The surface covered by this nanobody was a short stretch of helix and the loop after it, where exposed leucines lay among acidic glutamates, together with a smaller patch of loop and strand. It belonged to putative integration host factor subunit alpha. All structures and binding effects here were model predictions, and experiments might show otherwise.

The target sequence was: MTKKEFIELYFRKGKFSTKTEAEKAMTSFLETLEEVALLNENILFSGFGKFEVVEKAERLGRNPKTGEEVRIPAKKSMKFKPGKSLDEKLNN

The starting nanobody was: QVQLVESGGALVQPGGSLRLSCAASGFTYPIKAMRWYRQAPGKEREWVAGMIASSGFTSYEDSVKGRFTISRDDARNTVYLQMNSLKPEDTAVYYCNVVSYGSYWGQGTQVTVSS

A model of the two together, with the target as the first chain:
Amino acid sequence: MTKKEFIELYFRKGKFSTKTEAEKAMTSFLETLEEVALLNENILFSGFGKFEVVEKAERLGRNPKTGEEVRIPAKKSMKFKPGKSLDEKLNN
Amino acid sequence: QVQLVESGGALVQPGGSLRLSCAASGFTYPIKAMRWYRQAPGKEREWVAGMIASSGFTSYEDSVKGRFTISRDDARNTVYLQMNSLKPEDTAVYYCNVVSYGSYWGQGTQVTVSS
């Protein structure tokens, strides 16, 4: 599904006057979600799921070519955890 | 060139207060967020507080909530961390972080809380 196709579906659900208005609303939502992540916050959309930032600790690894010890830096990722209702709809 | 310079770290007694400063210069793109991190000896760097530049919305790590306050002075391009009711557990190097086109870090300033 392309972004354009998604905006068409969103336009029909959001009762927007134009597709441009629907696109702007979607962009604002994604920017808000980015801001939540940048603040190490989480957001639970009841009935859908939770967006949260998780962190993998810094660890030591080895260069597979040389065998030398290397530092693998700590990494943050945004994760989506589906709620029970969504998970049930996908599997049942 | 982007530069972030932290200052204000010191040795303080438990229950004391400190104000950290982070002077920012050389940004050509809009700043999205300003953040403070800290790293205690032998531990990973952890997020402490953040502010969204456009809205001023702030958030804090649970252990500092109610004691620490992030703020800014746009005229001076400076971000602050007011730290009250300091505990030995707050002992760390504190780092300023700014998100713009990329993510930028200062050199850190040492805060030591000890009697």

Numbering ran sequentially along each chain, without an antibody scheme. At the start, the binder's Ala33 and Arg35 in CDR1 and Val99 in CDR3 met target Leu38. Its framework Trp47 and its CDR2 residues Ile52, Phe57 and Ser59 gathered around target Leu39.

The first step changed alanine 33 to leucine, isoleucine 52 to tyrosine and phenylalanine 57 to arginine, and was expected to enhance affinity. Where alanine had reached only target Leu38, leucine also met Glu35 and Leu39. Tyr52 kept the contacts with target Glu35 and Leu39, added Val36 and hydrogen-bonded to Glu41. Arg57 traded contact with target Leu39 for a salt bridge to Glu41. Fuller packing and complementary charge probably both contributed, and all three substitutions were carried forward.

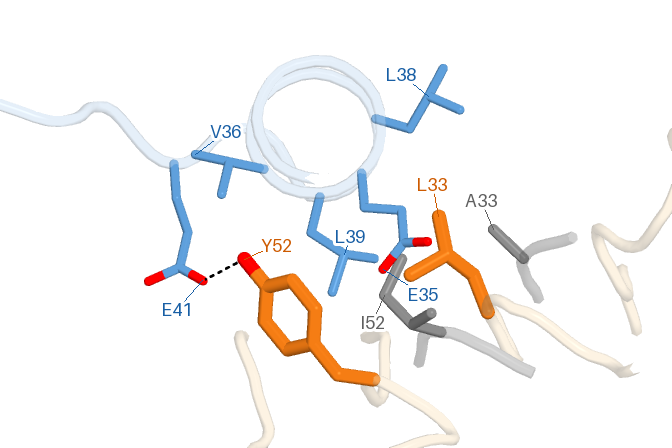
Isoleucine 52 to tyrosine and alanine 33 to leucine, with old side chains gray, new ones orange, and target Glu35, Val36, Leu38, Leu39 and Glu41 blue. Each close-up shows one of several predicted models, with close polar atoms joined by dashes; the discussion ignores those that don't recur across predictions.

Next came leucine 33 to alanine, tyrosine 52 to isoleucine and valine 99 to isoleucine, and predicted binding was weaker than for the best design so far. The pose shifted, and positions 33 and 52 fell back to their original contacts. Ile99 reached target Leu38, which apparently did not compensate, and the variant was dropped.

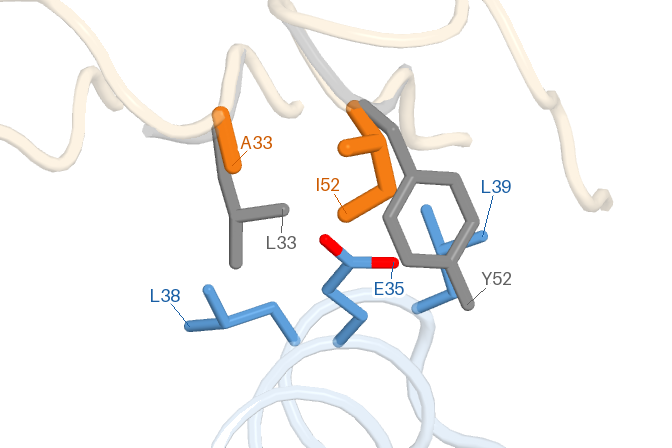
Tyrosine 52 to isoleucine and leucine 33 to alanine near target Glu35, Leu38 and Leu39, with the old binder laid onto the new pose.

Changing arginine 35 to lysine and serine 59 to leucine was predicted to destabilize the complex greatly. The old residues had hydrogen-bonded to the target backbone, at Leu38 and Leu39 respectively. The variant could not be placed reliably, so the loss of those anchors was only a plausible explanation.

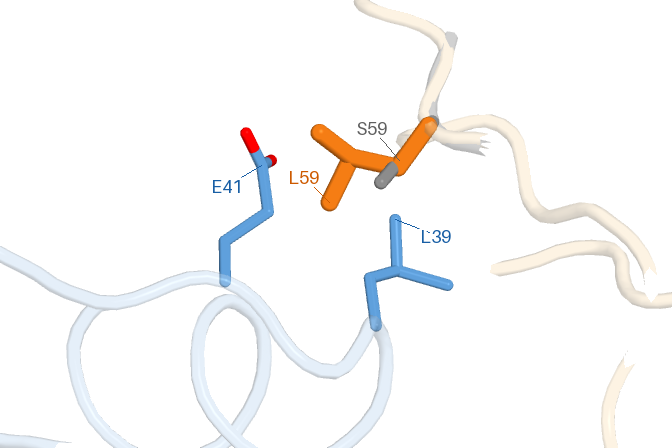
Serine 59 to leucine beside target Leu39 and Glu41, overlaid on the earlier pose.

With lysine 32 to arginine and serine 54 to tyrosine, the nanobody was predicted to bind more tightly. In CDR1, Lys32 had simply rested against target Glu35. Arginine formed salt bridges with Glu34 and Glu35, lay against Glu31 and hydrogen-bonded to its backbone. A broad guanidinium group can serve several acceptors at once, which likely suited this acidic helix. Position 54 made no lasting contact before or after, though its effect was not tested separately. Both substitutions were kept.

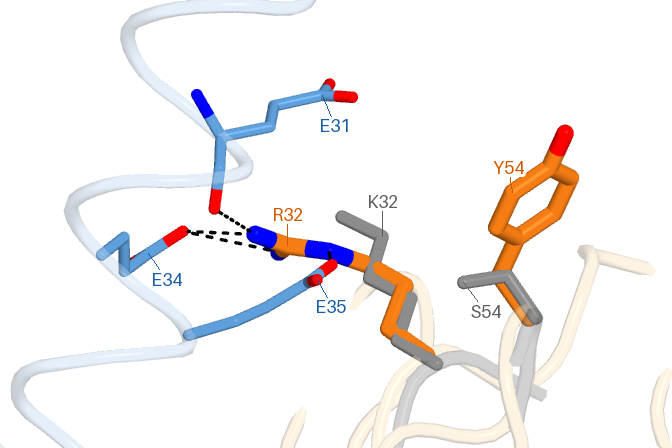
Lysine 32 to arginine and serine 54 to tyrosine, with target Glu31, Glu34 and Glu35.

The next step combined arginine 35 to tyrosine, glycine 50 to aspartate and tyrosine 52 to serine, and was expected to hurt badly. No dependable pose emerged. The step removed the arginine that held the backbone of target Leu38 and the ring that spanned Glu35 to Glu41. It also put a negative charge near target Leu39, and any of these could have mattered.

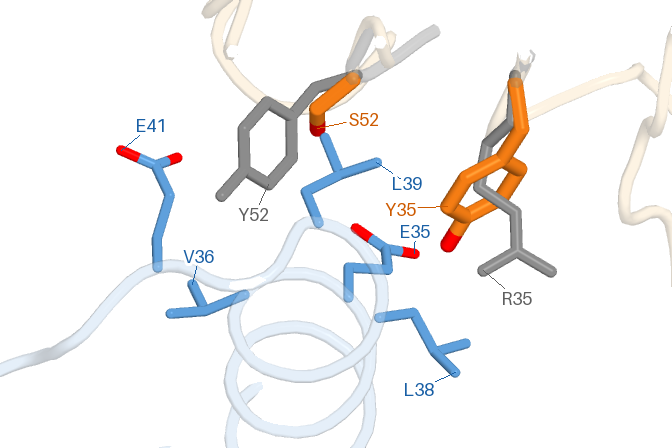
Tyrosine 52 to serine and arginine 35 to tyrosine near target Glu35, Leu38, Leu39 and Glu41, overlaid on the earlier pose.

Methionine 34 to tyrosine, together with serine 59 to asparagine, was predicted to stabilize the complex. Tyr34 only grazed target Leu39, where methionine had made no steady contact. Asn59, like serine, hydrogen-bonded to the backbone of target Leu39 and leaned on Glu41. The contacts did not explain the gain, but this became the best design so far.

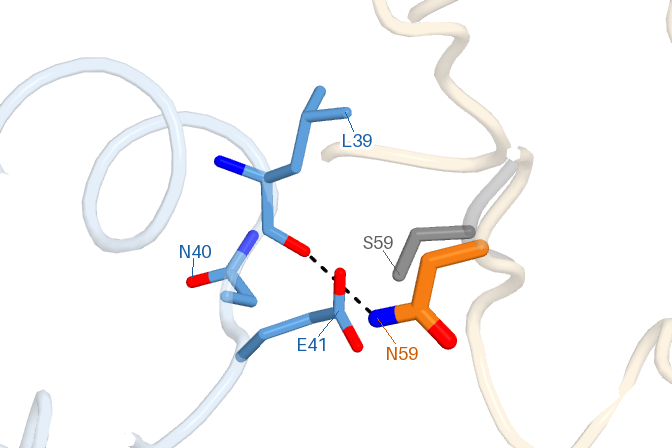
Serine 59 to asparagine beside target Leu39, Asn40 and Glu41.

After glycine 50 to phenylalanine, methionine 51 to valine and asparagine 59 to aspartate, predicted binding was much weaker. Gly50 and Met51 had brushed target Leu39, and Asn59 had sat against Glu41. With no trustworthy pose to inspect, crowding by the ring and repulsion between aspartate and glutamate remained guesses.

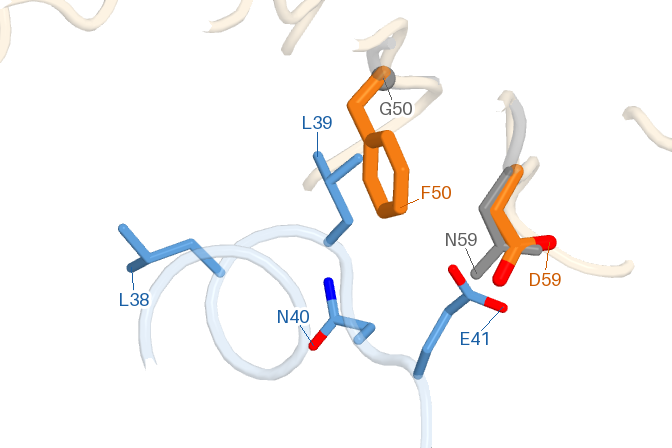
Asparagine 59 to aspartate and glycine 50 to phenylalanine near target Leu38 through Glu41, overlaid on the earlier pose.

Glycine 50 to leucine with tyrosine 52 to tryptophan was expected to reduce affinity sharply. Both substitutions added bulk near target Leu39, and the variant's placement was uncertain. There may have been no room for a side chain at position 50, although this step could not separate that from the larger ring.

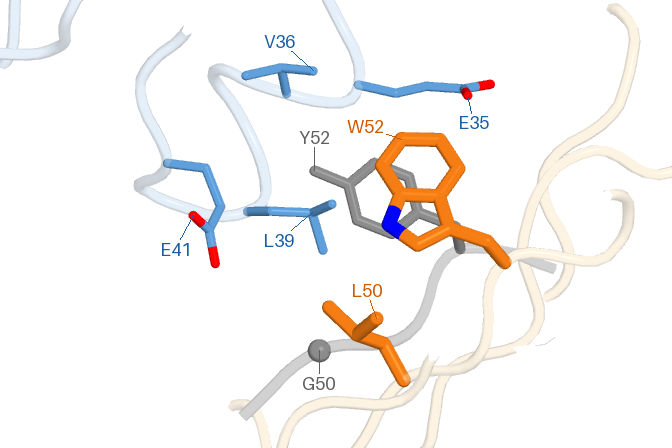
Tyrosine 52 to tryptophan and glycine 50 to leucine, with target Glu35, Val36, Leu39 and Glu41.

Then came tyrosine 29 to serine, leucine 33 to isoleucine and tyrosine 52 to isoleucine, a variant predicted to bind more weakly. Position 29 had no steady contact either way. Ile33 and the nearby Arg35 lost target Leu39, while Ile52 gave up Val36 and Glu41, including the hydrogen bond. Being hydrophobic seemed insufficient without the shape and reach.

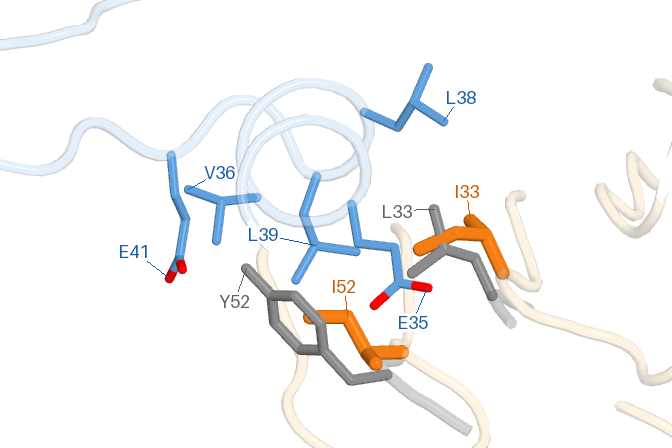
Tyrosine 52 to isoleucine and leucine 33 to isoleucine, with target Glu35, Val36, Leu38, Leu39 and Glu41.

Leucine 33 to valine and arginine 35 to histidine were together predicted to destabilize the complex severely. Val33 touched only target Leu38, and His35 kept the backbone hydrogen bond there but lost Leu39. The pose shifted and the binder's Arg32 let go of target Glu31. New polar contacts with target Glu35 and Lys76 apparently could not repay those losses.

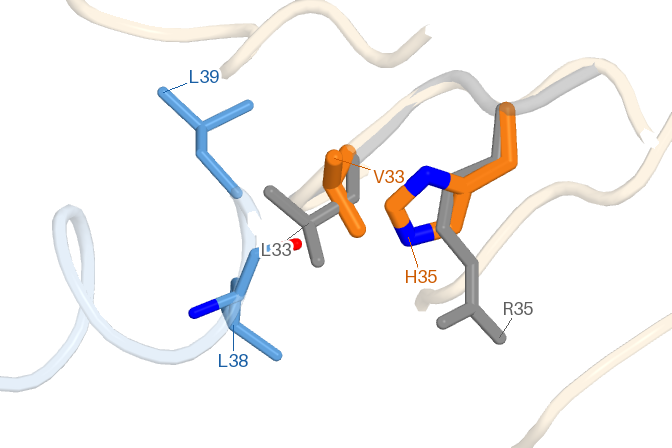
Leucine 33 to valine and arginine 35 to histidine near target Leu38 and Leu39, with the old binder laid onto the new pose.

For arginine 32 to lysine and tyrosine 52 to proline, predicted binding was far weaker. Lys32 merely skimmed target Glu31 and Glu35, without salt bridges, and Pro52 retained only Leu39. Both positions had largely released the glutamates, a likely reason for the decline.

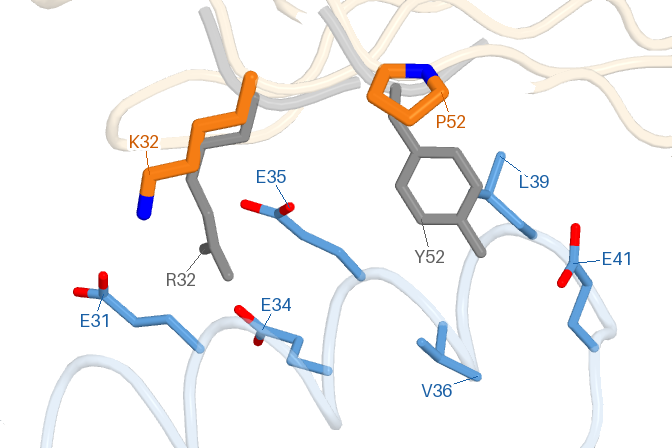
Tyrosine 52 to proline and arginine 32 to lysine, with target Glu31, Glu34, Glu35, Leu39 and Glu41.

A step with arginine 32 to threonine and leucine 33 to phenylalanine was expected to hurt substantially, and gave no credible pose. Threonine lacked the length and charge to bridge target Glu34 and Glu35, and a rigid ring may have fitted poorly where leucine had met Leu38 and Leu39.

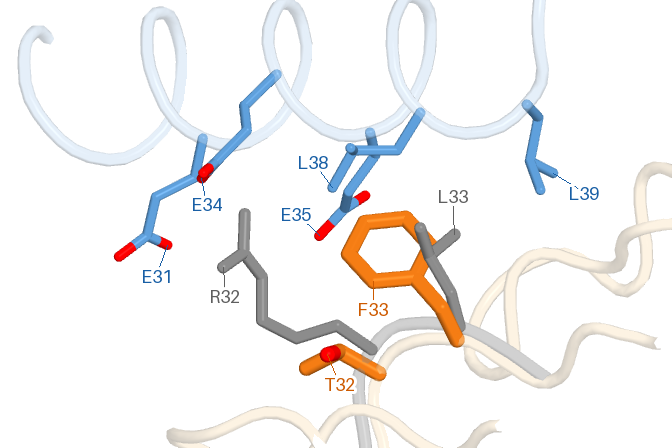
Leucine 33 to phenylalanine and arginine 32 to threonine near target Glu34, Glu35, Leu38 and Leu39, overlaid on the earlier pose.

Tyrosine 34 to phenylalanine with tyrosine 52 to tryptophan left predicted binding about the same. Phe34 lost a faint touch on target Leu39. Trp52 covered the same residues as tyrosine but hydrogen-bonded to target Glu35 instead of Glu41, and the binder's Tyr54 also engaged Glu35. Tryptophan thus looked tolerable, which cast suspicion on Leu50 in the earlier pairing. The best design so far was unchanged.

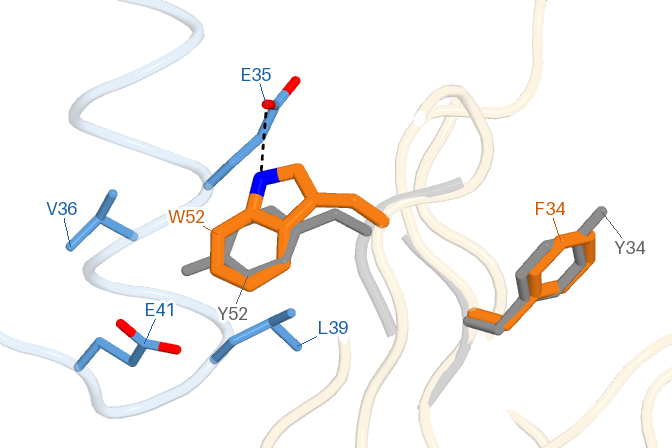
Tyrosine 52 to tryptophan and tyrosine 34 to phenylalanine, with target Glu35, Val36, Leu39 and Glu41.

Arginine 32 to lysine, tyrosine 52 to isoleucine and asparagine 59 to serine were expected to reduce affinity greatly. No pose was reliable. Each substitution restored a starting residue, so the wider grip of Arg32 and Tyr52 on the target's glutamates was presumably lost.

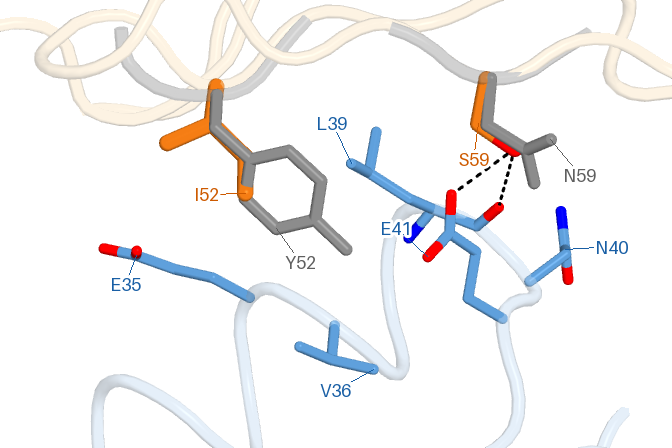
Tyrosine 52 to isoleucine and asparagine 59 to serine near target Glu35, Leu39, Asn40 and Glu41, overlaid on the earlier pose.

The variant with leucine 33 to isoleucine and tyrosine 52 to proline was predicted to bind much more weakly. This time Ile33 kept all of leucine's partners, whereas Pro52 held only target Leu39, and the binder's Arg32 lost its hydrogen bond to target Glu31. That pointed toward the proline without isolating it.

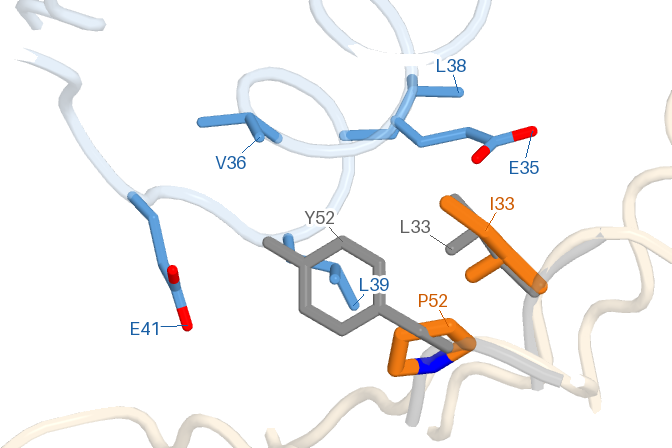
Leucine 33 to isoleucine and tyrosine 52 to proline, with target Glu35, Val36, Leu38, Leu39 and Glu41.

Changing arginine 32 to lysine, leucine 33 to alanine and arginine 57 to tyrosine was predicted to destabilize the complex strongly. Lys32 bridged only to target Glu34, and Ala33 reached only Leu38. Target Glu41 lost both its salt bridge from position 57 and its hydrogen bond from the binder's Tyr52, so the hold on helix and loop seemed to loosen together.

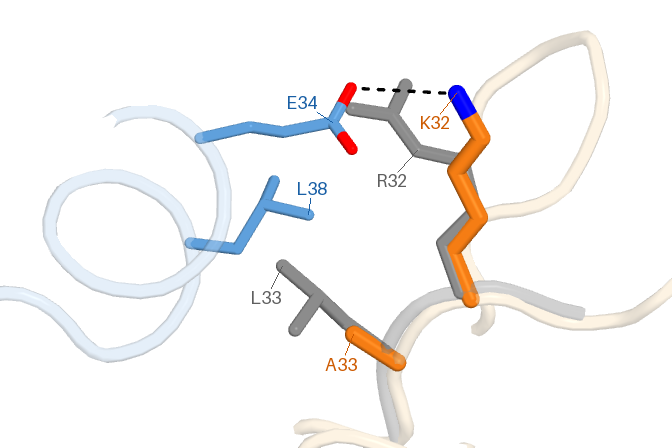
Arginine 32 to lysine and leucine 33 to alanine near target Glu34 and Leu38, with the old binder laid onto the new pose.

Leucine 33 to proline, glycine 50 to proline and arginine 57 to leucine were expected to hurt a great deal. The complex could not be modelled with confidence. The prolines may have distorted the binder's backbone opposite target Leu38 and Leu39, and leucine could not replace the salt bridge to Glu41.

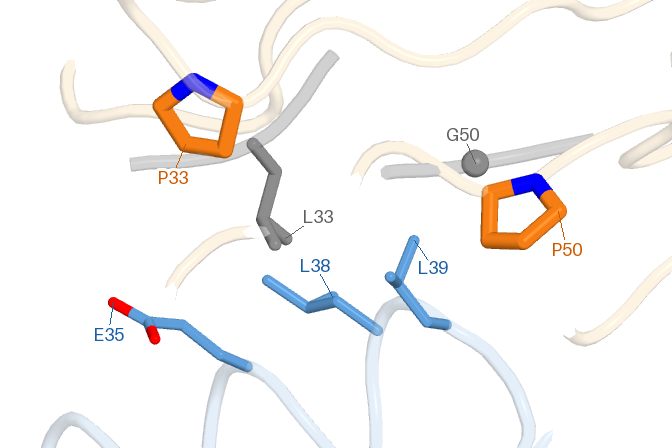
Leucine 33 to proline and glycine 50 to proline near target Glu35, Leu38 and Leu39, overlaid on the earlier pose.

With arginine 32 to lysine, leucine 33 to alanine and tyrosine 52 to isoleucine, predicted binding was far weaker. Lys32 kept just a salt bridge to target Glu34, Ala33 just Leu38, and Ile52 just Glu35 and Leu39. The pose moved, and the binder's Arg35 lost its bond to the target backbone, suggesting that this anchor relied on the surrounding fit.

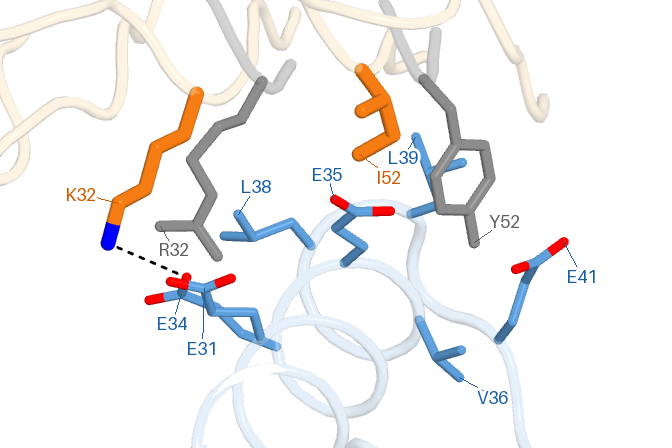
Tyrosine 52 to isoleucine and arginine 32 to lysine, with target Glu31, Glu34, Glu35, Leu39 and Glu41.

The best design overall came from the sixth step and carried Arg32, Leu33, Tyr34, Tyr52, Tyr54, Arg57 and Asn59. Its predicted binding was far stronger than the starting nanobody's, with moderate confidence in the modelled interface.

Its sequence was: QVQLVESGGALVQPGGSLRLSCAASGFTYPIRLYRWYRQAPGKEREWVAGMYAYSGRTNYEDSVKGRFTISRDDARNTVYLQMNSLKPEDTAVYYCNVVSYGSYWGQGTQVTVSS

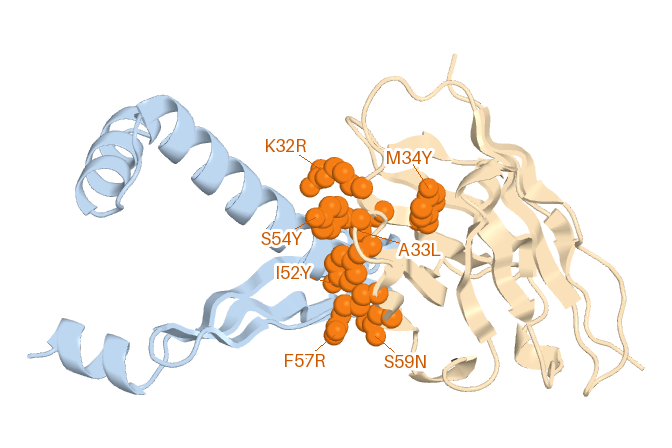
The whole final complex, with the target pale blue, the binder pale orange and side chains that differ from the start as orange spheres.

What the predictions favored was close packing on target Leu38 and Leu39, ringed by partners for the glutamates. On the binder, that meant leucine at 33 and a large aromatic able to donate a hydrogen bond at 52, with Trp47 alongside. It meant arginine at 32 for target Glu31, Glu34 and Glu35, and arginine at 57 for Glu41, while Arg35 and a small neutral polar residue at 59 held the target backbone. Because substitutions came in groups, these individual roles remained inferences. The predictions disfavored variants that shrank or reshaped 33, removed the aromatic ring at 52, replaced those arginines, or put anything larger in place of Gly50.